# Minibinder edits against a Bacteroidales immunity protein

The target is immunity protein 51 of a polymorphic toxin system from Bacteroidales, or possibly one domain of it.

Target sequence: MKEETLSPFKLIQHSDSWSLILVTDDAALSLLALSPDELELDEDLEYGGYFWDALAQYHLHSGRVELEDEVGFDSESSMFCMYSSSESALRRFAESFKEACADPETLKEMLQGFGEYLDY

Starting minibinder, 75 residues: RRRYLSRLYDFFLSILKNNGKIDPRHEFVAEKFSDLLDGKYSIEDFLDVLREFAKKQGGDIKRKIEIIIALLEEQ

A model of the two together, with the target as the first chain:
């Protein structure tokens, strides 16, 4: 499978686990079906690792509940990070998460619900 | 390119800080990363330093350092 299907996410192999990461730059914002301006988001909102972590947590717990016990989160302000012992779990999550973010109606729903996962 | 490395440097520092201060044992690695940012140290030489550093770590710190290594290897 081509690594381009996960772009801009990257999978990193460790000795007995994997990390799914997203460096939070302009390329990461291309995942979103609508620009921040189109979504009327707060101009002071940061699109860093914690933003993506919260959005991913919402997707996990609302759309991918079967993965709840297989993955963990270890994001920082500049980087989204999810980890698992299962590469396939991370790939399936990344693929469905990209699809959700790329659909305008689904993205709007996620942005209405993700706030309980923001942790500043 | 420089902005990308600076973001990785900030991530690296966040891993190593304890109460806002870097453990003195880790100051060498942080200094070399800073030298990399300033163009005073090569990526390949820094990767050697970072790989040795990772061998001495465990748990979450080791995993995070391995992420940085992989990202630098793509540069």
């Amino acid at each position: 499978m081509k690594e381009e299907t996960l772009s801009p996410f990257k999978l990193i192999q460790h000795s007995d686990s994997w990390s799914l990461i997203l460096v939070t730059d302009d390329a990461a914002l291309s995942l979103l079906a609508l620009s921040p301006d189109e979504l009327e988001l707060d101009e002071d909102l940061e699109y860093g690792g914690y933003f993506w972590d919260a959005l991913a947590q919402y997707h996990l717990h609302s759309g991918r509940v079967e993965l709840e016990d297989e993955v963990g989160f270890d994001s920082e302000s500049s980087m989204f990070c999810m980890y698992s012992s299962s590469e396939s779990a991370l790939r399936r999550f990344a693929e469905s998460f990209k699809e959700a973010c790329a659909d305008p109606e689904t993205l709007k729903e996620m942005l209405q619900g993700f706030g309980e996962y923001l942790d500043y | 390119r420089r902005r990308y490395l600076s973001r990785l440097y900030d991530f690296f520092l966040s891993i190593l800080k304890n109460n806002g201060k870097i453990d003195p044992r880790h100051e060498f690695v942080a200094e070399k990363f800073s030298d990399l940012l300033d163009g005073k140290y090569s990526i390949e030489d820094f990767l050697d330093v970072l790989r040795e550093f990772a061998k001495k770590q465990g748990g979450d710190i080791k995993r995070k350092i391995e992420i940085i290594i992989a990202l630098l290897e793509e540069q």

The target's site comprises strand residues K10, I12, S19, I21, V23, M79, C81 and Y83 and loop residues H14, T24, D25, D74, E76 and S78. The binder faces it with helices 1 and 4. All structures and outcomes here are computed predictions, not laboratory measurements.

Each trial edits the binder and is compared with the incumbent, the best design so far. Edits are carried forward only when their design becomes the incumbent.

## Trial 1

The edits are F to I at position 11 and I to A at position 15, both in helix 1. F11 rests against target E76 and M79, while I15 has no steady contact. The result is expected to be a stronger binder and becomes the incumbent. I11 meets target S78 and M79, A15 grazes E76, and binder K64 now packs against E76 and M79. Smaller side chains may let both helices settle closer.

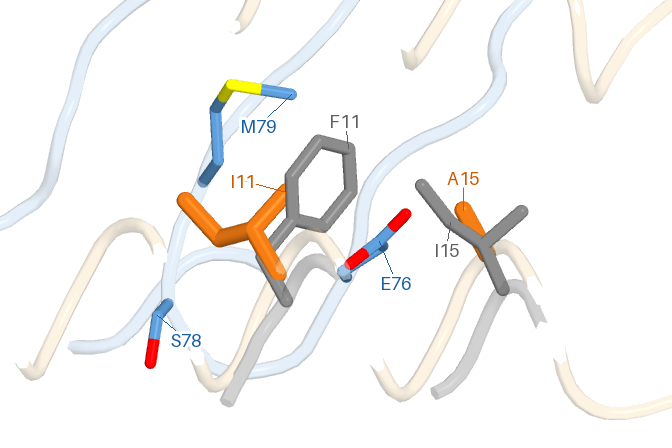
F to I at position 11 and I to A at position 15 near target E76, S78 and M79, with old side chains gray, new ones orange and target residues blue. The close-ups each come from a single predicted structure, whose polar contacts are dashed; the text goes by what most predictions agree on, which may be fewer bonds.

## Trial 2

This trial changes R to Q at position 3, E to Q at position 27 and D to S at position 60. The first two lie off the interface; D60, in helix 4, sits near the like-charged target D74. The design is expected to be a stronger binder and is kept. S60 hydrogen-bonds to D74, so relief of repulsion is a plausible cause, though not an isolated one.

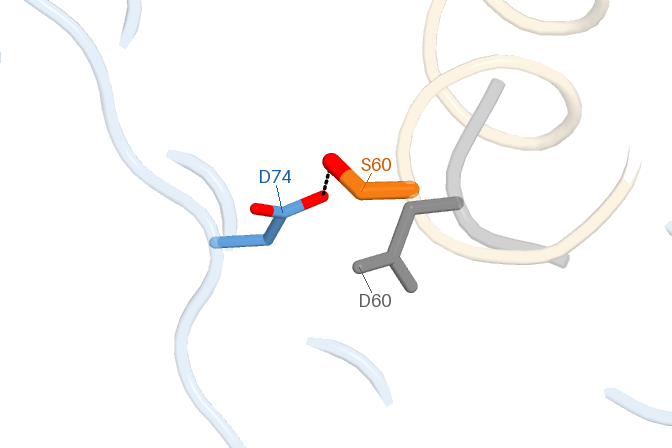
D to S at position 60, beside target D74.

## Trial 3

Next come S to A at position 14 and S to D at position 60. These serines hydrogen-bond to target E76 and D74, respectively. A weaker binder is expected. Both bonds disappear and D60 again confronts D74, suggesting that these acidic loops suit hydroxyl partners.

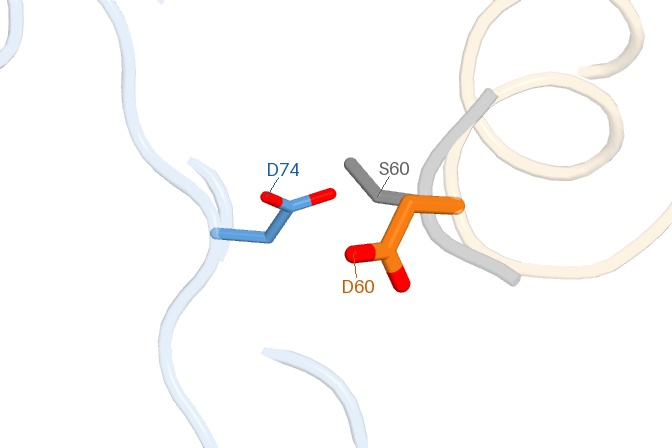
S to D at position 60, beside target D74.

## Trial 4

Helix 4 receives I to L at position 67 and L to K at position 71. I67 lies against target I12, S19, I21 and M79, and L71 against K10 and I21. This version is expected to be a far weaker binder. The model cannot place it reliably, so its contacts are unknown. A charge between hydrophobic I21 and positive K10 could be costly, as could reshaping residue 67.

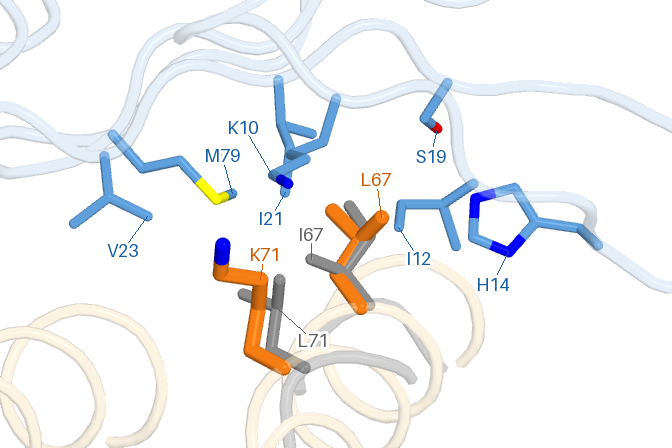
I to L at position 67 and L to K at position 71, with target K10, I12, I21 and M79 among those drawn.

## Trial 5

The edits are S to R at position 60, which bonds to target D74, and I to S at position 67, on the strands. Together they are expected to give a weaker binder. R60 forms a salt bridge with D74, but binder R63 loses its own, and S67 touches only target I21. The bridge seems merely exchanged while hydrophobic cover is lost.

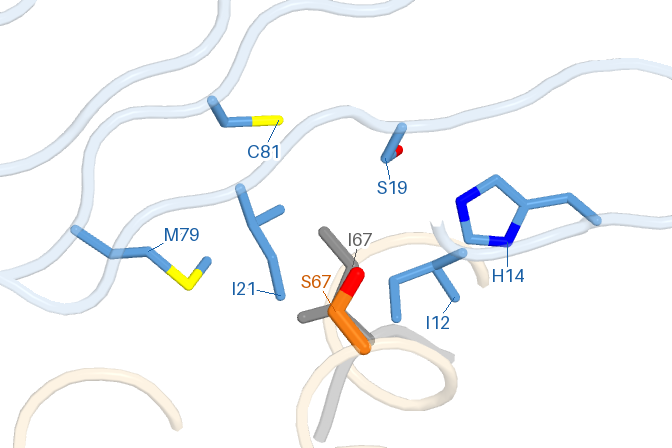
I to S at position 67, near target I12, S19, I21 and M79.

## Trial 6

This trial combines R to Y at position 7, I to T at position 11 and E to M at position 74. R7 touches target V23 and hydrogen-bonds to the T24 backbone, I11 contacts E76, S78 and M79, and binder E74 pairs with target K10. The combination is expected to be a weaker binder. Y7 bonds to the S78 backbone instead, T11 loses E76, and neutral M74 cannot form the salt bridge. Any of these could contribute.

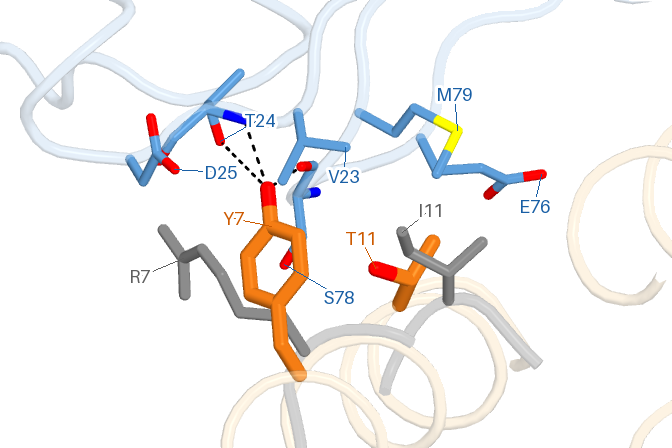
I to T at position 11 and R to Y at position 7, near target V23, T24, S78 and M79.

## Trial 7

The edits are Y to I at position 4, I to E at position 11 and E to K at position 74. Y4 brushes target K10 and V23, I11 covers E76, S78 and M79, and E74 bridges to K10. The expectation is a weaker binder. I4 only grazes V23, E11 leaves M79 and hydrogen-bonds to target S77 and S78, and K74 has no steady partner. The new polar bonds apparently cannot repay the lost packing and charge pairing.

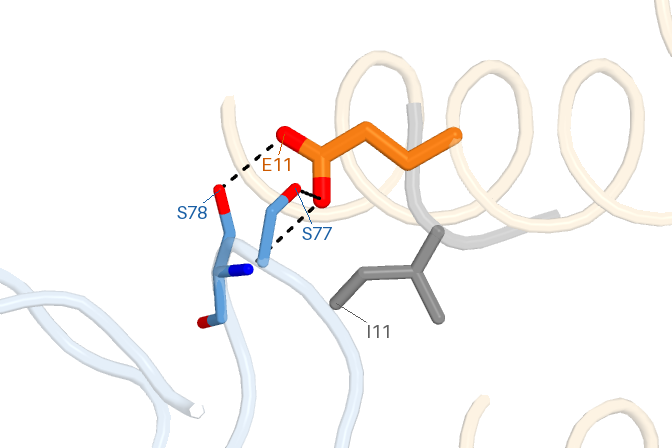
I to E at position 11 near target S77 and S78, with the old binder laid onto the new pose.

## Trial 8

Here the edits are I to M at position 11, K to L at position 64 and E to L at position 66. I11 and K64 both touch target E76 and M79, K64 also forms salt bridges with D74 and E76, and E66 hydrogen-bonds to target H14. The design is expected to be a weaker binder. M11 retains only M79, and both leucines make only glancing contact. Nonpolar side chains probably serve these polar partners poorly.

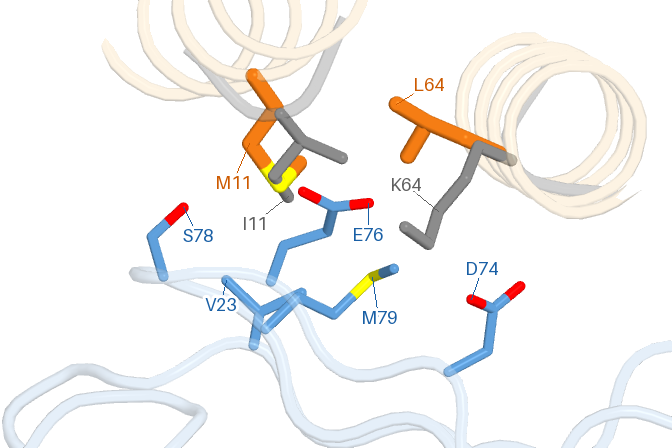
K to L at position 64 and I to M at position 11, near target D74, E76 and M79.

## Trial 9

This trial makes R to V at position 7, K to R at position 64 and I to M at position 67. The originals engage target V23 and T24, the acidic loop, and the strands, respectively. A weaker binder is the expected result. V7 loses the T24 bond, R64 keeps D74 but not E76, and M67 trades S19 for H14. Binder S60 and R63 also lose their bonds to D74, perhaps because bulkier neighbours disturb them.

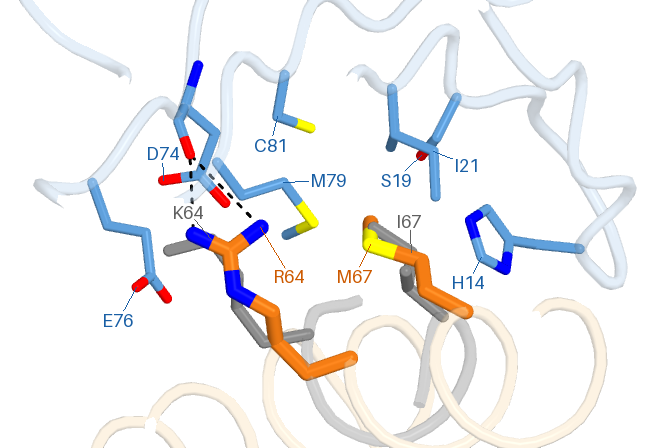
I to M at position 67 and K to R at position 64, near target H14, I21, D74 and M79.

## Trial 10

The edits are R to K at position 7, F to L at position 12 and F to Y at position 28. Only R7 has steady contacts, with target V23 and the T24 backbone. This design is expected to be a stronger binder and replaces the incumbent. K7 preserves both interactions, and binder S14 now packs against target E76. So small a change in contacts does not clearly explain the gain.

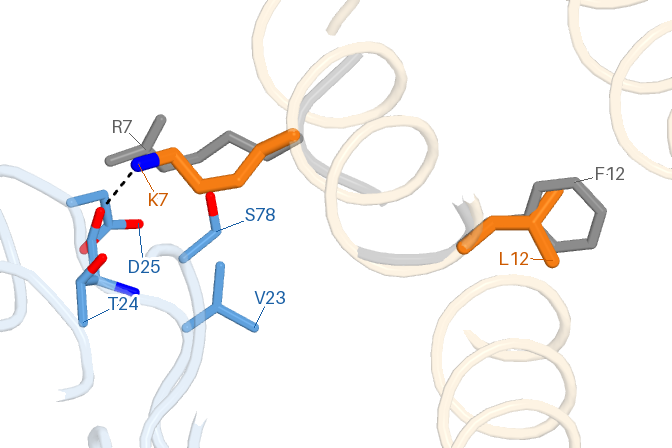
R to K at position 7 and F to L at position 12, with target V23, T24, D25 and S78.

## Trial 11

Next are E to D at position 66, the partner of target H14, and I to N at position 67, on the strands. The pair is expected to make a weaker binder. The shorter D66 scarcely reaches H14, while N67 hydrogen-bonds to H14 and S19 but loses M79. An amide may be a poor substitute on this largely hydrophobic patch.

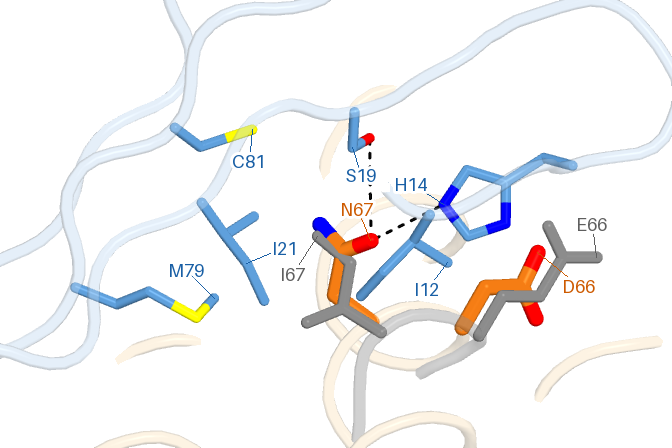
I to N at position 67 and E to D at position 66, near target I12, H14, S19 and I21.

## Trial 12

This trial introduces I to N at position 11, K to N at position 64 and E to D at position 74. I11 touches target E76 and M79, K64 bridges to D74 and touches M79, and E74 pairs with K10. A far weaker binder is expected. N11 keeps its neighbours but is polar, N64 retains only a hydrogen bond to target D74, and binder D74 keeps the K10 bridge without packing. Lost charge and hydrophobic cover likely add up.

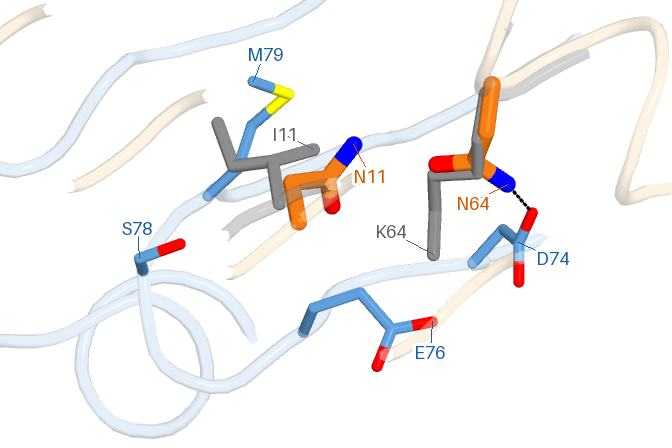
K to N at position 64 and I to N at position 11, near target D74, E76 and M79.

## Trial 13

The edits are K to L at position 7, D to T at position 10 and I to F at position 67. K7 engages target V23 and T24, D10 skims E76 and S78, and I67 covers the strands. The result is expected to be a far weaker binder. L7 loses the T24 bond and T10 only skims S78. F67 additionally reaches target H14 and C81, yet binder I11 and S14 lose their packing on E76, so the ring may prop the interface apart.

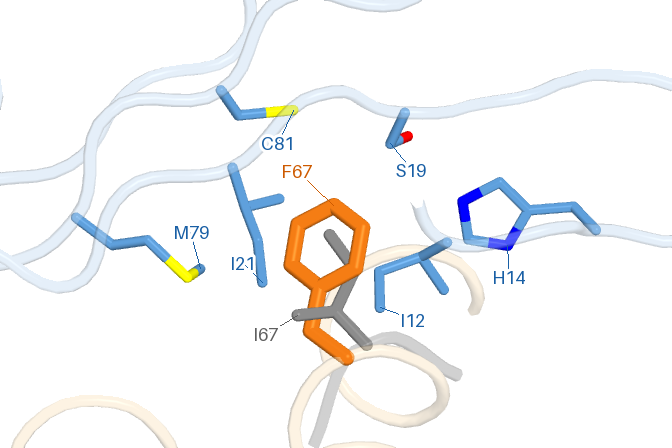
I to F at position 67, near target I12, H14, I21, M79 and C81.

## Trial 14

This trial pairs K to A at position 7, beside target V23 and T24, with I to L at position 67, over I12, S19, I21 and M79. Expected here is a far weaker binder. A7 has no steady contact, and L67 exchanges S19 for H14. Losing the helix 1 anchor may matter, as may leucine's different branching, which also appeared in trial 4.

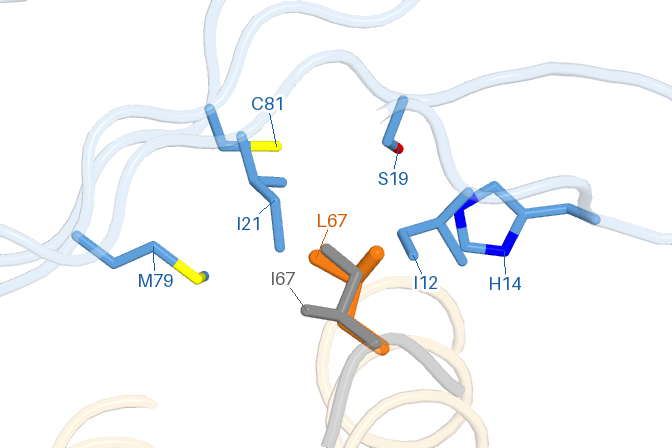
I to L at position 67, near target I12, H14, S19, I21 and M79.

## Trial 15

The edits are K to Q at position 7, R to Q at position 63 and E to L at position 66. K7 bonds to the target's T24 backbone, R63 lies against H14 and Y83 while bridging to D74, and E66 bonds to H14. The variant is expected to be a far weaker binder. Q7 keeps only V23, Q63 engages only H14, and L66 merely brushes it. Removing several polar anchors together is the probable cause.

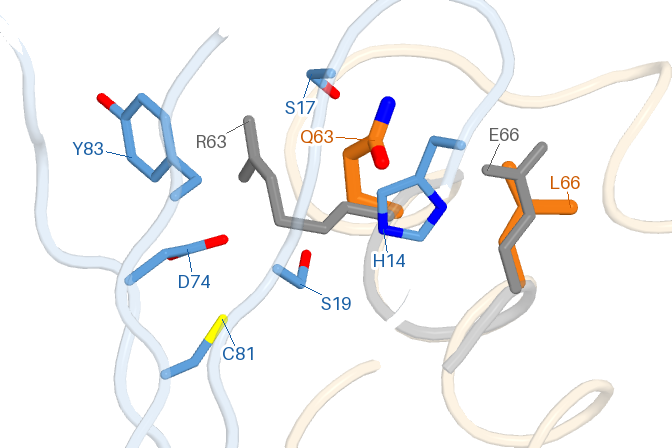
R to Q at position 63 and E to L at position 66, near target H14, D74 and Y83.

## Trial 16

Helix 1 receives I to Y at position 11, against target E76 and M79, and L to F at position 12, which has no steady contact. These edits are expected to yield a weaker binder. Y11 keeps the same partners, but binder K64 loses its packing on D74 and M79 and its backbone bond to D74. As with the original phenylalanine, a ring here may crowd K64.

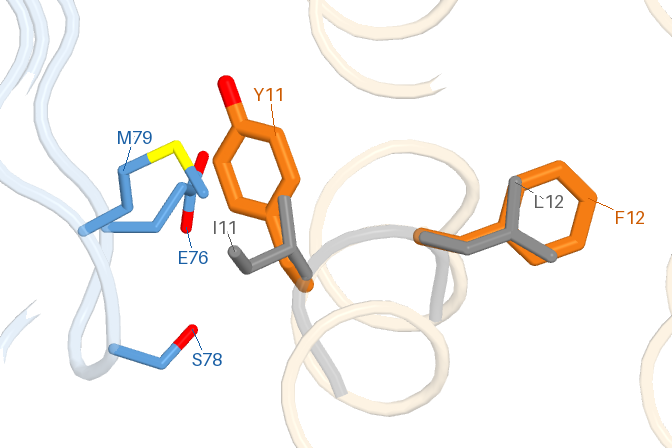
I to Y at position 11 and L to F at position 12, with target E76, S78 and M79.

## Trial 17

The edits are R to S at position 1, in the terminal loop, and R to E at position 25, in helix 2. Neither arginine steadily touches the target. The design is expected to be a stronger binder and becomes the incumbent. The replacements also lie off the interface, so contacts do not explain the improvement.

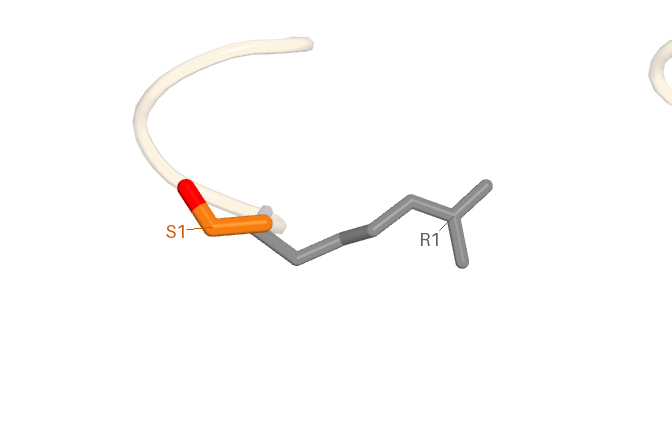
R to S at position 1, with no target residue close enough to be drawn.

## What the predictions favor

The best design carries the edits of trials 1, 2, 10 and 17. It has a confidently predicted interface and is expected to be a far stronger binder than the starting design.

Final sequence: SRQYLSKLYDILLSALKNNGKIDPEHQYVAEKFSDLLDGKYSIEDFLDVLREFAKKQGGSIKRKIEIIIALLEEQ

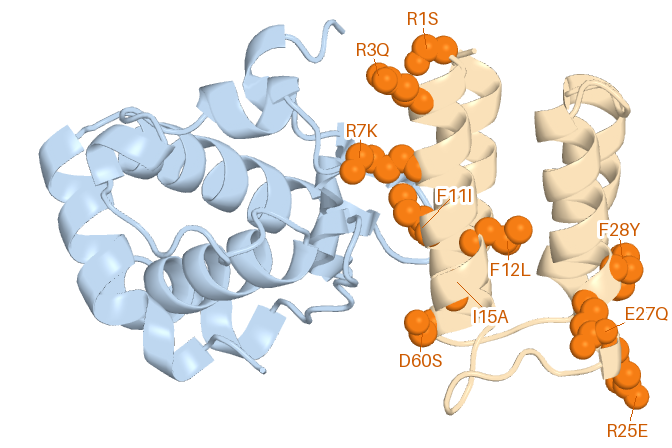
The final complex, with the target pale blue, the binder pale orange and side chains that differ from the start as orange spheres.

Because every trial combines edits, preferences at individual positions remain inferences. Over the target's strands, the predictions favor an aliphatic patch: binder I67 on I12, S19, I21 and M79, flanked by A70 on I12 and L71 on K10 and I21. Every design replacing I67 fares worse, whether the substitute is polar, aromatic or another hydrophobic chain. Binder position 11 likewise appears to suit isoleucine, against target M79.

Around this patch, they favor matched polar partners. Target D74 takes positive side chains from binder R63 and K64 and a hydroxyl from S60, while target E76 sits against binder S14. Binder glutamates at 66 and 74 reach target H14 and K10, respectively. Position 7 suits a long, basic side chain, lysine in the best design, that crosses target V23 to bond with the T24 backbone.

The predictions argue against an acid at binder position 60, rings or polar groups at 11 and 67, a positive charge at 71 or 74, and shortening or neutralizing the charged anchors.